Picture a patch of protein surface that can't decide what it is. Greasy and aromatic side chains (I20, M37, V106, W107) sit among charged ones (K58, D76, K101, E103). How does a small helical protein cover the greasy parts without leaving the charges unanswered? That is the chemical problem here. The target is a bacterial general stress protein, an FMN-binding split barrel domain-containing protein.

Target sequence: MPANQEDLKHVADLISKVYIAMLTTVDESGELRSRPMAVQQAPFDGTLRFLTKDDSLKVDEIEKERQVNVSVADVDKGIFVSVSGKAKVNHDRAKIHEMWKDEFKVWIPEGPDDPHLGILEVDASSVEFWDTPGDQDKSSMEHEQETKEQSDHGKIEVGKA

The binder is a 63-residue miniprotein that meets this patch with its second and third helices.

Starting binder sequence: DDELLLSLTEEDIRQLASDAFLIIKQAMEENGNTDPDDHESAFAIVLYRMRRAVERKRRLRRQ

In silico complex, binder last:
């Protein structure tokens, strides 16, 4: 079923509330490897973007096998997301500067003009999500009447239409 | 200093995470770990922990 604007807006809203994800890549032996990645606080438009150094093992893996997964499990907020898609690294300097925050210099000392700095882009083909009551929603007595009791589970197909 | 926590911006939180990560990065390098993947992921974890800590403090203040 092709994604529509309301489905993409719902997924974007969920992603905007989470801070860390696991990126899973396929290594040379065919095994799956995962690592934490910081979720950017930019609106989701069908592509997930991460600043990364292109002289890293995960980029080597992506260049040989572009199929990846990005997953989130945020128990406190009751938000779970699984993004399947294809990854690539984009070195568009203007876009890198748009994403840059000076505080990132601690792990990218050469700054936004570092020639190894790129954007790991995951072009989503499908997004599955679970939007459930979180521990935050259940921890306040004054919000009892506003507590969401129902879970919402969905899957959208991006780019199949 | 609950009042300070309530006033932190996202930029403030990123700066706190950066400051905390400098200590972690130095320890990683002293143990021979200069892998850019490990540094990237360690920073992501520090930033997440800082954001979560601020959110938790704000939630408890509301109660």
């Amino acid at each position: 079923m092709p994604a529509n604007q309301e489905d993409l807006k719902h997924v974007a809203d969920l992603i905007s509330k989470v801070y860390i994800a696991m990126l899973t890549t396929v290594d040379e032996s065919g095994e799956l490897r995962s690592r934490p990645m910081a979720v950017q606080q930019a609106p989701f438009d069908g592509t997930l973007r991460f600043l990364t150094k292109d002289d890293s093992l995960k980029v080597d893996e992506i260049e040989k096998e572009r199929q990846v997964n990005v997953s989130v499990a945020d128990v406190d907020k009751g938000i779970f997301v699984s993004v399947s898609g294809k990854a690539k690294v984009n070195h568009d300097r203007a876009k890198i500067h748009e994403m840059w925050k000076d505080e990132f210099k601690v792990w990218i000392p050469e700054g936004p003009d570092d020639p190894h700095l790129g954007i790991l882009e995951v072009d989503a083909s499908s997004v599955e999500f679970w939007d459930t009551p979180g521990d935050q929603d259940k921890s306040s007595m004054e919000h009892e009447q506003e507590t969401k009791e129902q879970s919402d589970h969905g899957k959208i197909e991006v780019g199949k239409a | 200093d609950d009042e300070l926590l309530l006033s932190l911006t996202e930029e403030d939180i990123r700066q706190l995470a950066s400051d905390a990560f400098l200590i972690i990065k130095q320890a990683m390098e002293e143990n021979g770990n200069t892998d850019p993947d490990d540094h990237e992921s360690a920073f992501a974890i520090v930033l997440y922990r800082m954001r979560r800590a601020v959110e938790r403090k704000r939630r408890l203040r509301r109660q």

Everything below, structures and outcomes alike, is computed by a prediction model; no experiment has confirmed any of it.

Can I order Y to A at position 48 without worrying about losing binding? Yes, predicted binding should hold steady. Y48, on the binder's third helix, lies against target Y19 and I20; A48 keeps only I20. Nearby, binder I45 picks up I20, which may make up for the lost ring. The running best stays as it was.

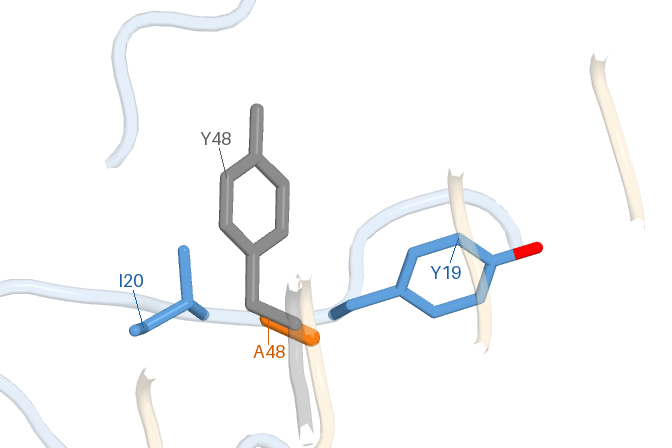
Binder position 48 changed from Y (gray) to A (orange), beside target Y19 and I20 (blue). Dashes in these pictures mark polar contacts in a single prediction; the discussion ignores those that don't recur across predictions.

Now assess a triple change: Q to H at position 15, S to Y at 41 and E to M at 55. Is it likely to gain or lose affinity? Likely to lose it, by a plain margin in the prediction, so it is set aside. H15 still touches target E103, and now hydrogen-bonds to it. Y41 spreads over R35, P36, M37 and K58, but S41's hydrogen bond to the backbone of P36 is gone. M55 keeps Y19 yet gives up E55's hydrogen bond to Y19 and its salt bridge with K77. Binder D37 also loses its salt bridge with K58. Lost polar and charged pairings may outweigh the added bulk, though the trial can't say which change is to blame.

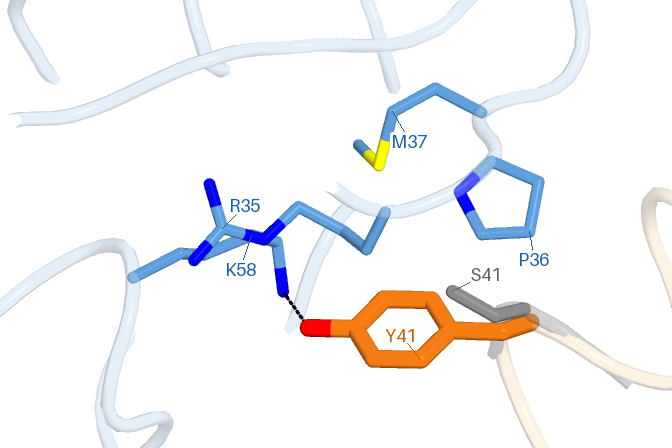
S to Y at binder position 41, with target R35, P36, M37 and K58.

Does the variant with S to A at position 18 and R to Y at position 51 show enhanced affinity over the running best? Yes, plainly enhanced, as predicted, and both changes are carried forward. A18, on the second helix, still touches target E103 and V106, as S18 did. On the third helix, Y51 replaces R51 against Y19, while Y48 lets go of that same residue. An aromatic ring may suit Y19 better than a charged chain, but the two changes came together and share the credit.

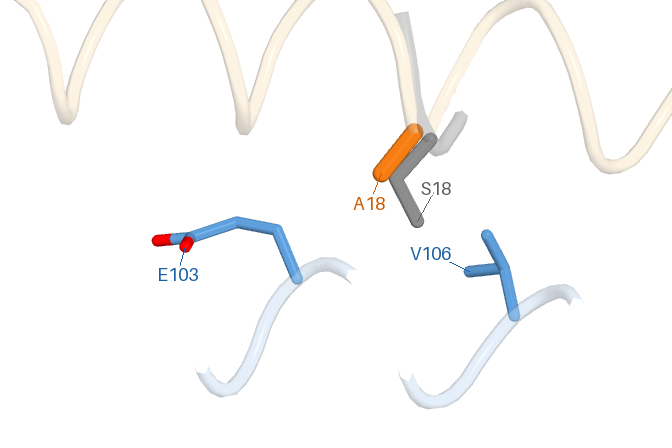
S to A at binder position 18, near target E103 and V106.

Is it correct to say that I to S at position 45, with L to Y at position 47, outperforms the running best in binding the target? Incorrect; it is predicted to underperform by a large margin, and the running best stands. I45 rests on target P36, while the smaller, polar S45 only grazes P36 and I20. Y47 does gain contact with A38, where L47 had almost none. Losing a greasy side chain at 45 is a likely part of the trouble, but the pair is not separated.

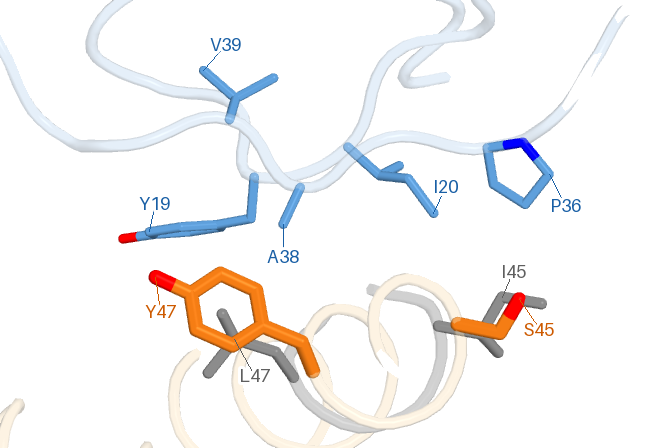
I to S at position 45 and L to Y at position 47 of the binder, with target Y19, I20, P36, A38 and V39.

Can I order L to F at position 22 plus Y to H at position 51 without worrying about losing binding? Yes, predicted binding should hold steady. F22 covers target V106 just as L22 did, and H51 still lies against Y19. Each swap keeps its old partner, which fits the flat result. Neither change is adopted.

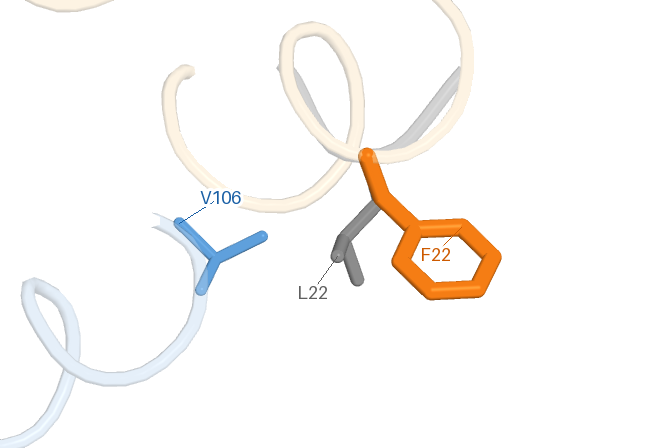
L to F at binder position 22, facing target V106.

Assess E to A at position 11, alone. Does it gain or lose affinity? Likely neither; the predicted affinity holds, and E11 stays. On the second helix, E11 sits close to target E103, a like charge. One might expect relief from removing it, yet A11 hardly reaches E103 at all. Perhaps the repulsion was weak to begin with.

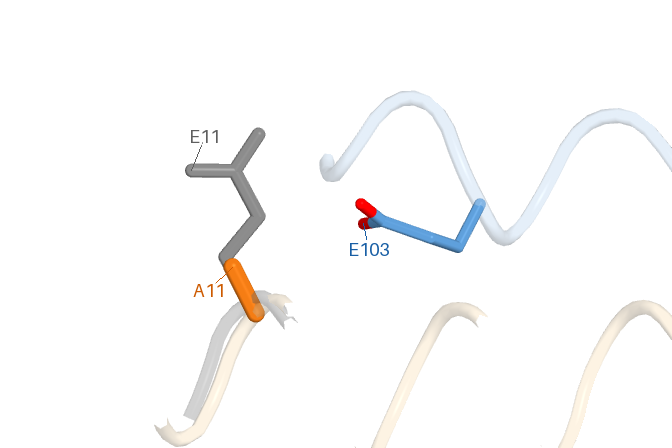
E to A at binder position 11, close to target E103.

What about A to E at position 27, P to T at 36 and R to E at 49: does this variant show enhanced affinity over the running best? Yes, plainly enhanced in the prediction, and all three are carried forward. Only position 36, at the start of the third helix, meets the target: P36 merely brushes K53, while T36 settles against it. Positions 27 and 49 have no steady target contact before or after. The contacts therefore explain little of the gain, and no single change can claim it.

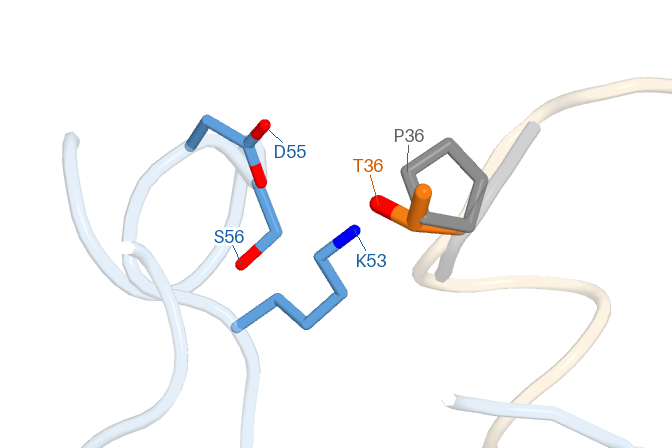
P to T at binder position 36, with target K53, D55 and S56.

Is it correct to say that L to Q at position 22, E to Y at 40 and F to W at 43 together outperform the running best? Incorrect; the trio is predicted to underperform plainly, so it is dropped. Q22 still touches target V106. E40, midway along the third helix, gives up its salt bridge with K58 and its hydrogen bond to T52; Y40 hydrogen-bonds to the backbone of A38 instead. W43 reaches A38 but loses V106. The lost charge pairing at 40 may matter most, though the trial doesn't isolate it.

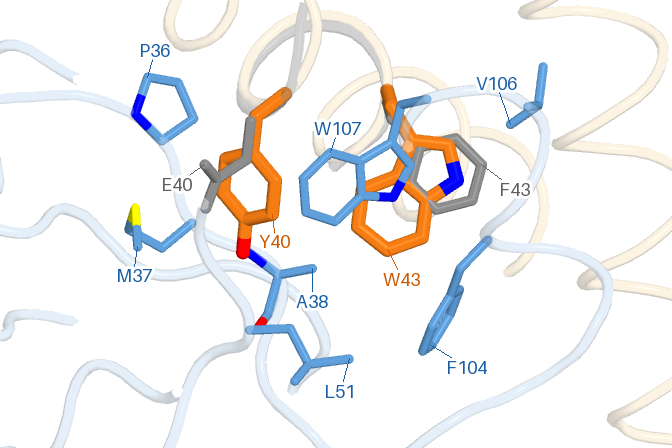
E to Y at position 40 and F to W at position 43 of the binder, with target P36, M37, A38, L51, F104, V106 and W107.

Can I order A to E at position 44 without worrying about losing binding? No, binding likely drops, and by a large predicted margin. The running best keeps A44. Both residues touch target M37 and A38, but E44 is bulkier and charged against two nonpolar neighbors. Binder D37 and S41 also lose hydrogen bonds to S56 and to the backbone of P36. This change stands alone, so the loss is its own; size and charge are the likely reasons.

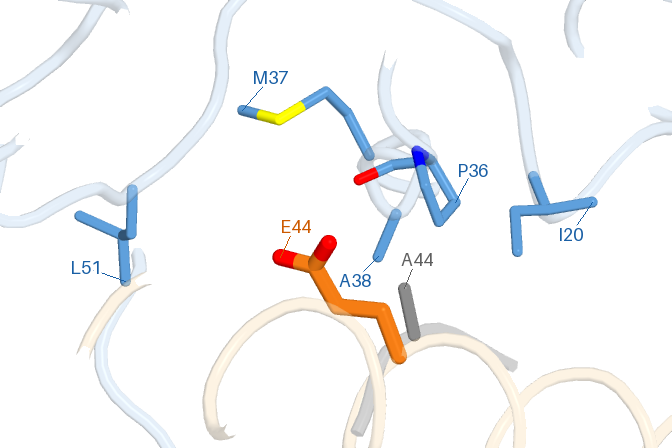
A to E at binder position 44, with target I20, P36, M37, A38 and L51.

Assess R to E at position 14, S to K at 41 and Y to L at 48. Likely to gain or lose affinity? Likely to lose it, by a large predicted margin, and none of the three is kept. R14, on the second helix, pairs with target E103; E14 pairs with K101 instead and now sits near E103 as a like charge. K41 moves to R35, another positive residue, and loses S41's hydrogen bond to the backbone of P36. L48 still touches I20. Badly matched charges at 14 and 41 may explain the drop, but it can't be divided between them.

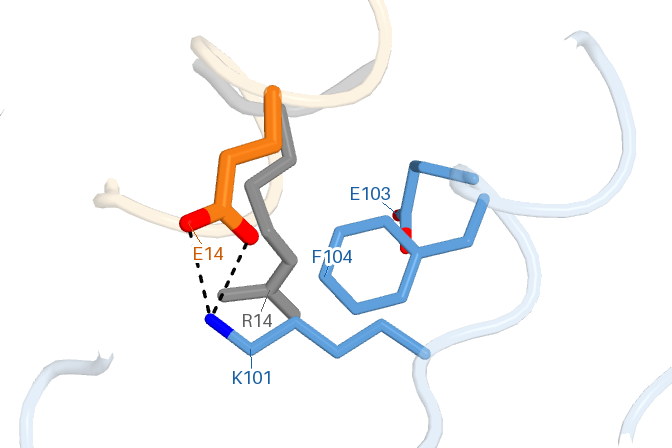
R to E at binder position 14, with target K101, E103 and F104.

Does A to K at position 20 show enhanced affinity over the running best? Yes, plainly enhanced in the prediction, and K20 is carried forward. Yet neither A20 nor K20, on the second helix, has a steady target contact, and D37 even loses its hydrogen bond to S56. The contacts don't explain this gain.

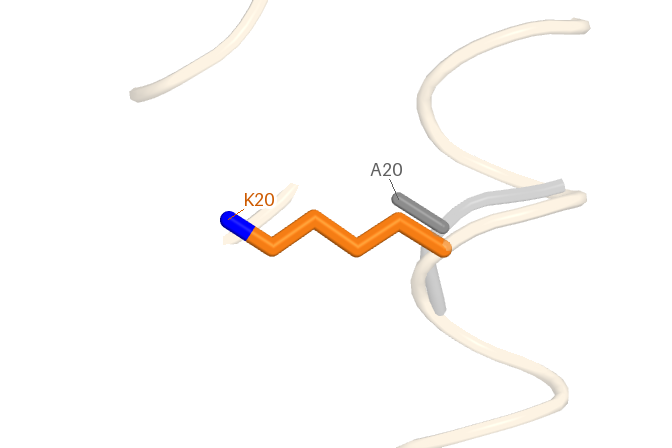
A to K at binder position 20, with no target residue close enough to be drawn.

Is it correct to say that I to T at position 24, Y to A at 48 and R to Y at 52 outperform the running best? Incorrect; predicted performance is on par, so the running best stays. Position 24 has no steady target contact either way. A48 still touches Y19 and I20. R52 loses its salt bridge with target D76, but Y52 gains contact with Y19 and hydrogen bonds to D74 and to the backbone of Y19, while binder R59 takes up the pairing with D76. That exchange may balance out.

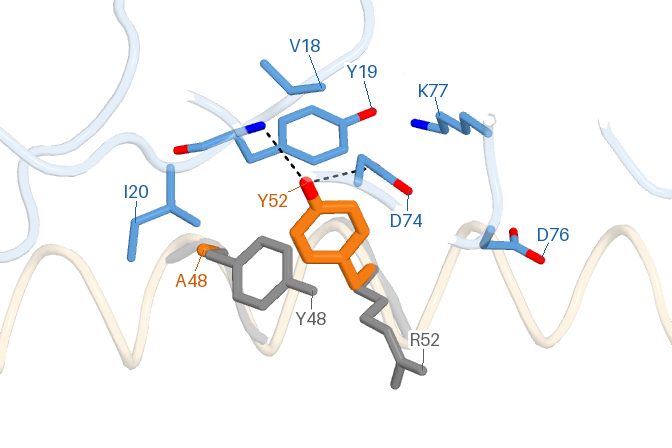
Y to A at position 48 and R to Y at position 52 of the binder, with target V18, Y19, I20, D74, D76 and K77.

Can I order E to V at position 40, I to F at 45 and Q to K at 63 without worrying about losing binding? No, binding likely drops, by a large predicted margin, and the trio is rejected. E40 holds a salt bridge with target K58 and hydrogen bonds to T52 and the backbone of K53; V40 keeps only W107. F45 leaves P36 for I20. Q63, near the tail, gives up a faint touch on D137. A greasy side chain can't answer K58's charge, a likely but unisolated cause.

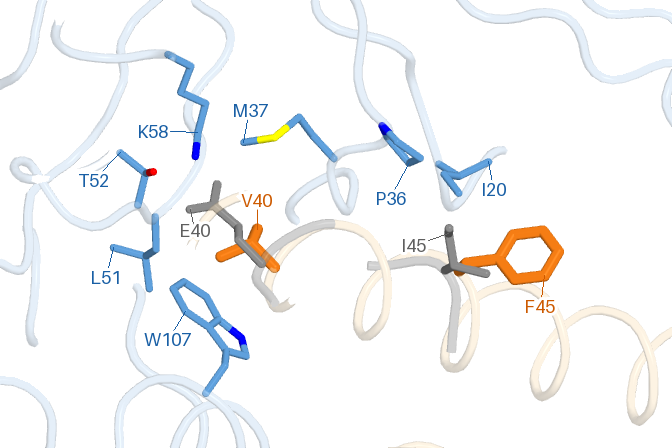
E to V at position 40 and I to F at position 45 of the binder, with target I20, P36, M37, L51, T52, K58 and W107.

Assess E to M at position 40 with I to A at position 45. Gain or loss? Likely a loss of affinity, again large in the prediction, and neither is adopted. M40 touches target M37 and W107 but has none of E40's polar or charged partners. A45 is too short to do more than graze I20, and P36 is left uncovered. Both losses plausibly contribute.

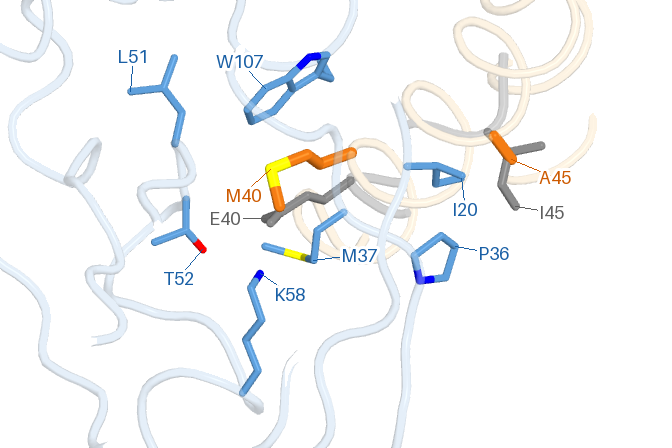
E to M at position 40 and I to A at position 45 of the binder, with target I20, P36, M37, L51, T52, K58 and W107.

Does the variant with E to R at position 11, E to P at 40 and R to A at 52 show enhanced affinity over the running best? No, it is predicted to be greatly diminished, and the running best stands. R11 gains a salt bridge with target E103, and still the whole falls. P40 retains only W107, and A52 drops the salt bridge with D76. The missing charge pairings may outweigh the new one, though the three changes are not separated.

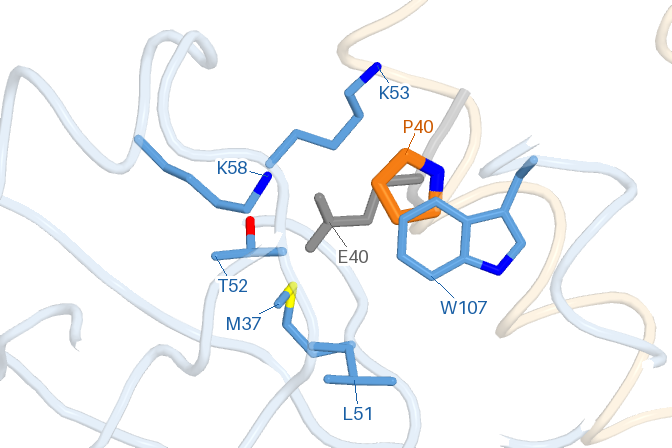
E to P at binder position 40, with target M37, L51, T52, K53, K58 and W107.

Is it correct to say that E to K at position 11, F to Y at 21 and K to V at 25 outperform the running best? Incorrect; predicted performance is on par, and no change is made. K11 turns a like-charge neighbor into a salt bridge with target E103. Y21 stays on V106 and W107. V25 loses K25's hydrogen bond to the backbone of V106. The gain at 11 may offset the loss at 25.

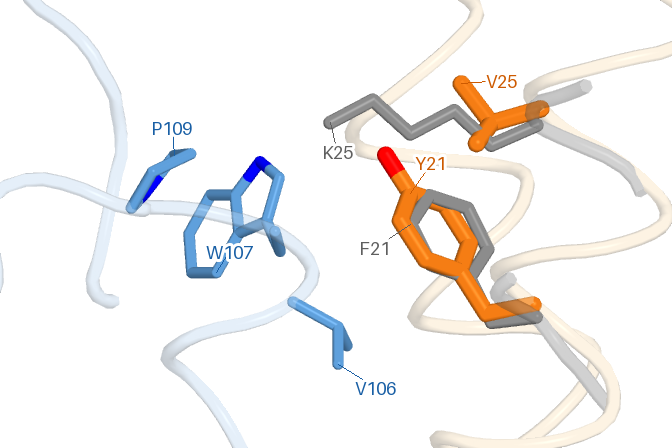
F to Y at position 21 and K to V at position 25 of the binder, with target V106, W107 and P109.

Can I order Q to A at position 26 without worrying about losing binding? Yes, predicted binding should hold steady. This second-helix position has no steady target contact with either residue, which fits the flat result. Q26 stays.

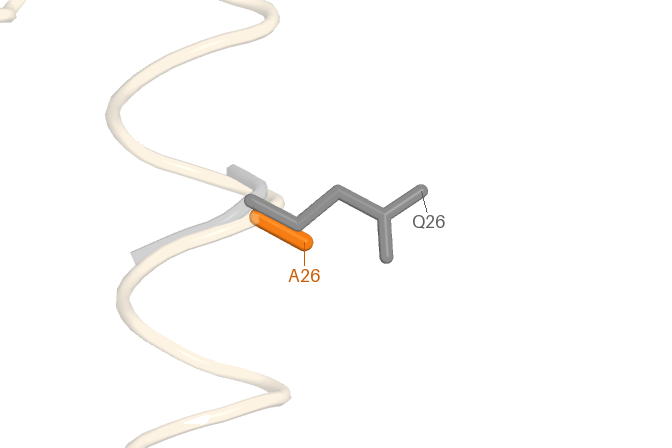
Q to A at binder position 26, with no target residue close enough to be drawn.

Assess E to F at position 40, F to A at 43 and Q to H at 63. Likely to gain or lose affinity? Likely to lose it, by a large predicted margin, so the running best is unchanged. F40 covers target T52, K53, W107 and I108, yet has no charge for K58. A43 keeps W107 but abandons F104 and V106. H63 loses the slight touch on D137. More greasy contact at 40 doesn't rescue the variant, perhaps because E40's charge and F43's ring are both missing.

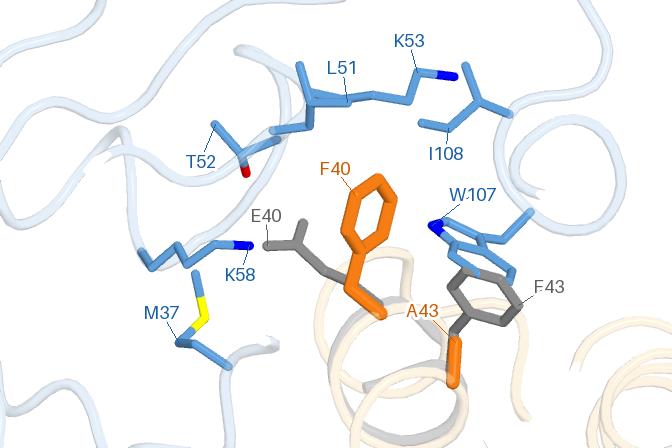
E to F at position 40 and F to A at position 43 of the binder, with target M37, L51, T52, K53, K58, W107 and I108.

So the overall best is the design that carries S18A, A20K, A27E, P36T, R49E and R51Y, predicted to be far better than the start.

Final binder sequence: DDELLLSLTEEDIRQLAADKFLIIKQEMEENGNTDTDDHESAFAIVLYEMYRAVERKRRLRRQ

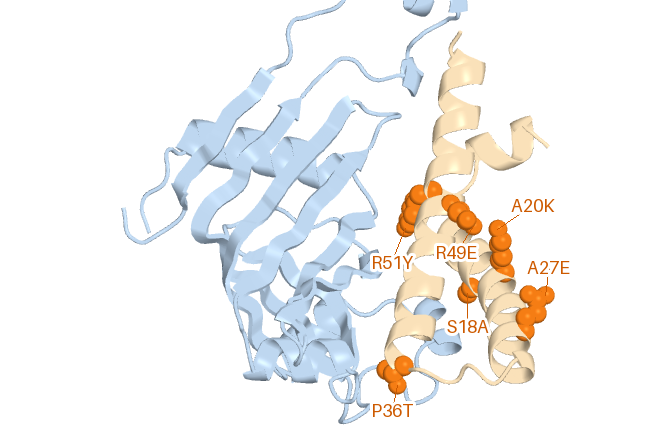
The whole final complex, target in pale blue and binder in pale orange, with the side chains that differ from the start as orange spheres.

What, then, does this target want from a binder? The predictions favor an acid at position 40, facing K58 and T52: every replacement tried there, whether greasy, aromatic or proline, came in a losing variant, though always with company. They favor a small, nonpolar residue at 44, against M37 and A38; there the evidence is cleanest, since glutamate failed alone. At 45, keep isoleucine on P36; serine, phenylalanine and alanine all came in heavily losing combinations. At 43, phenylalanine on F104, V106 and W107 looks worth keeping, and at 41 a small serine beside P36, with the same caution about shared blame. R14 opposite E103 also looks sensible, though its reversal was never tested alone.

Where is there freedom? Position 48 accepts alanine, position 11 accepts alanine, and position 26 hardly seems to matter. Position 22 tolerates phenylalanine beside V106, and 51 takes tyrosine or histidine against Y19. Avoid burying a charge against M37 and A38, or trading E40's charge for grease. And remember K20: it helps in the prediction without touching the target, so a contact map alone doesn't tell the whole story.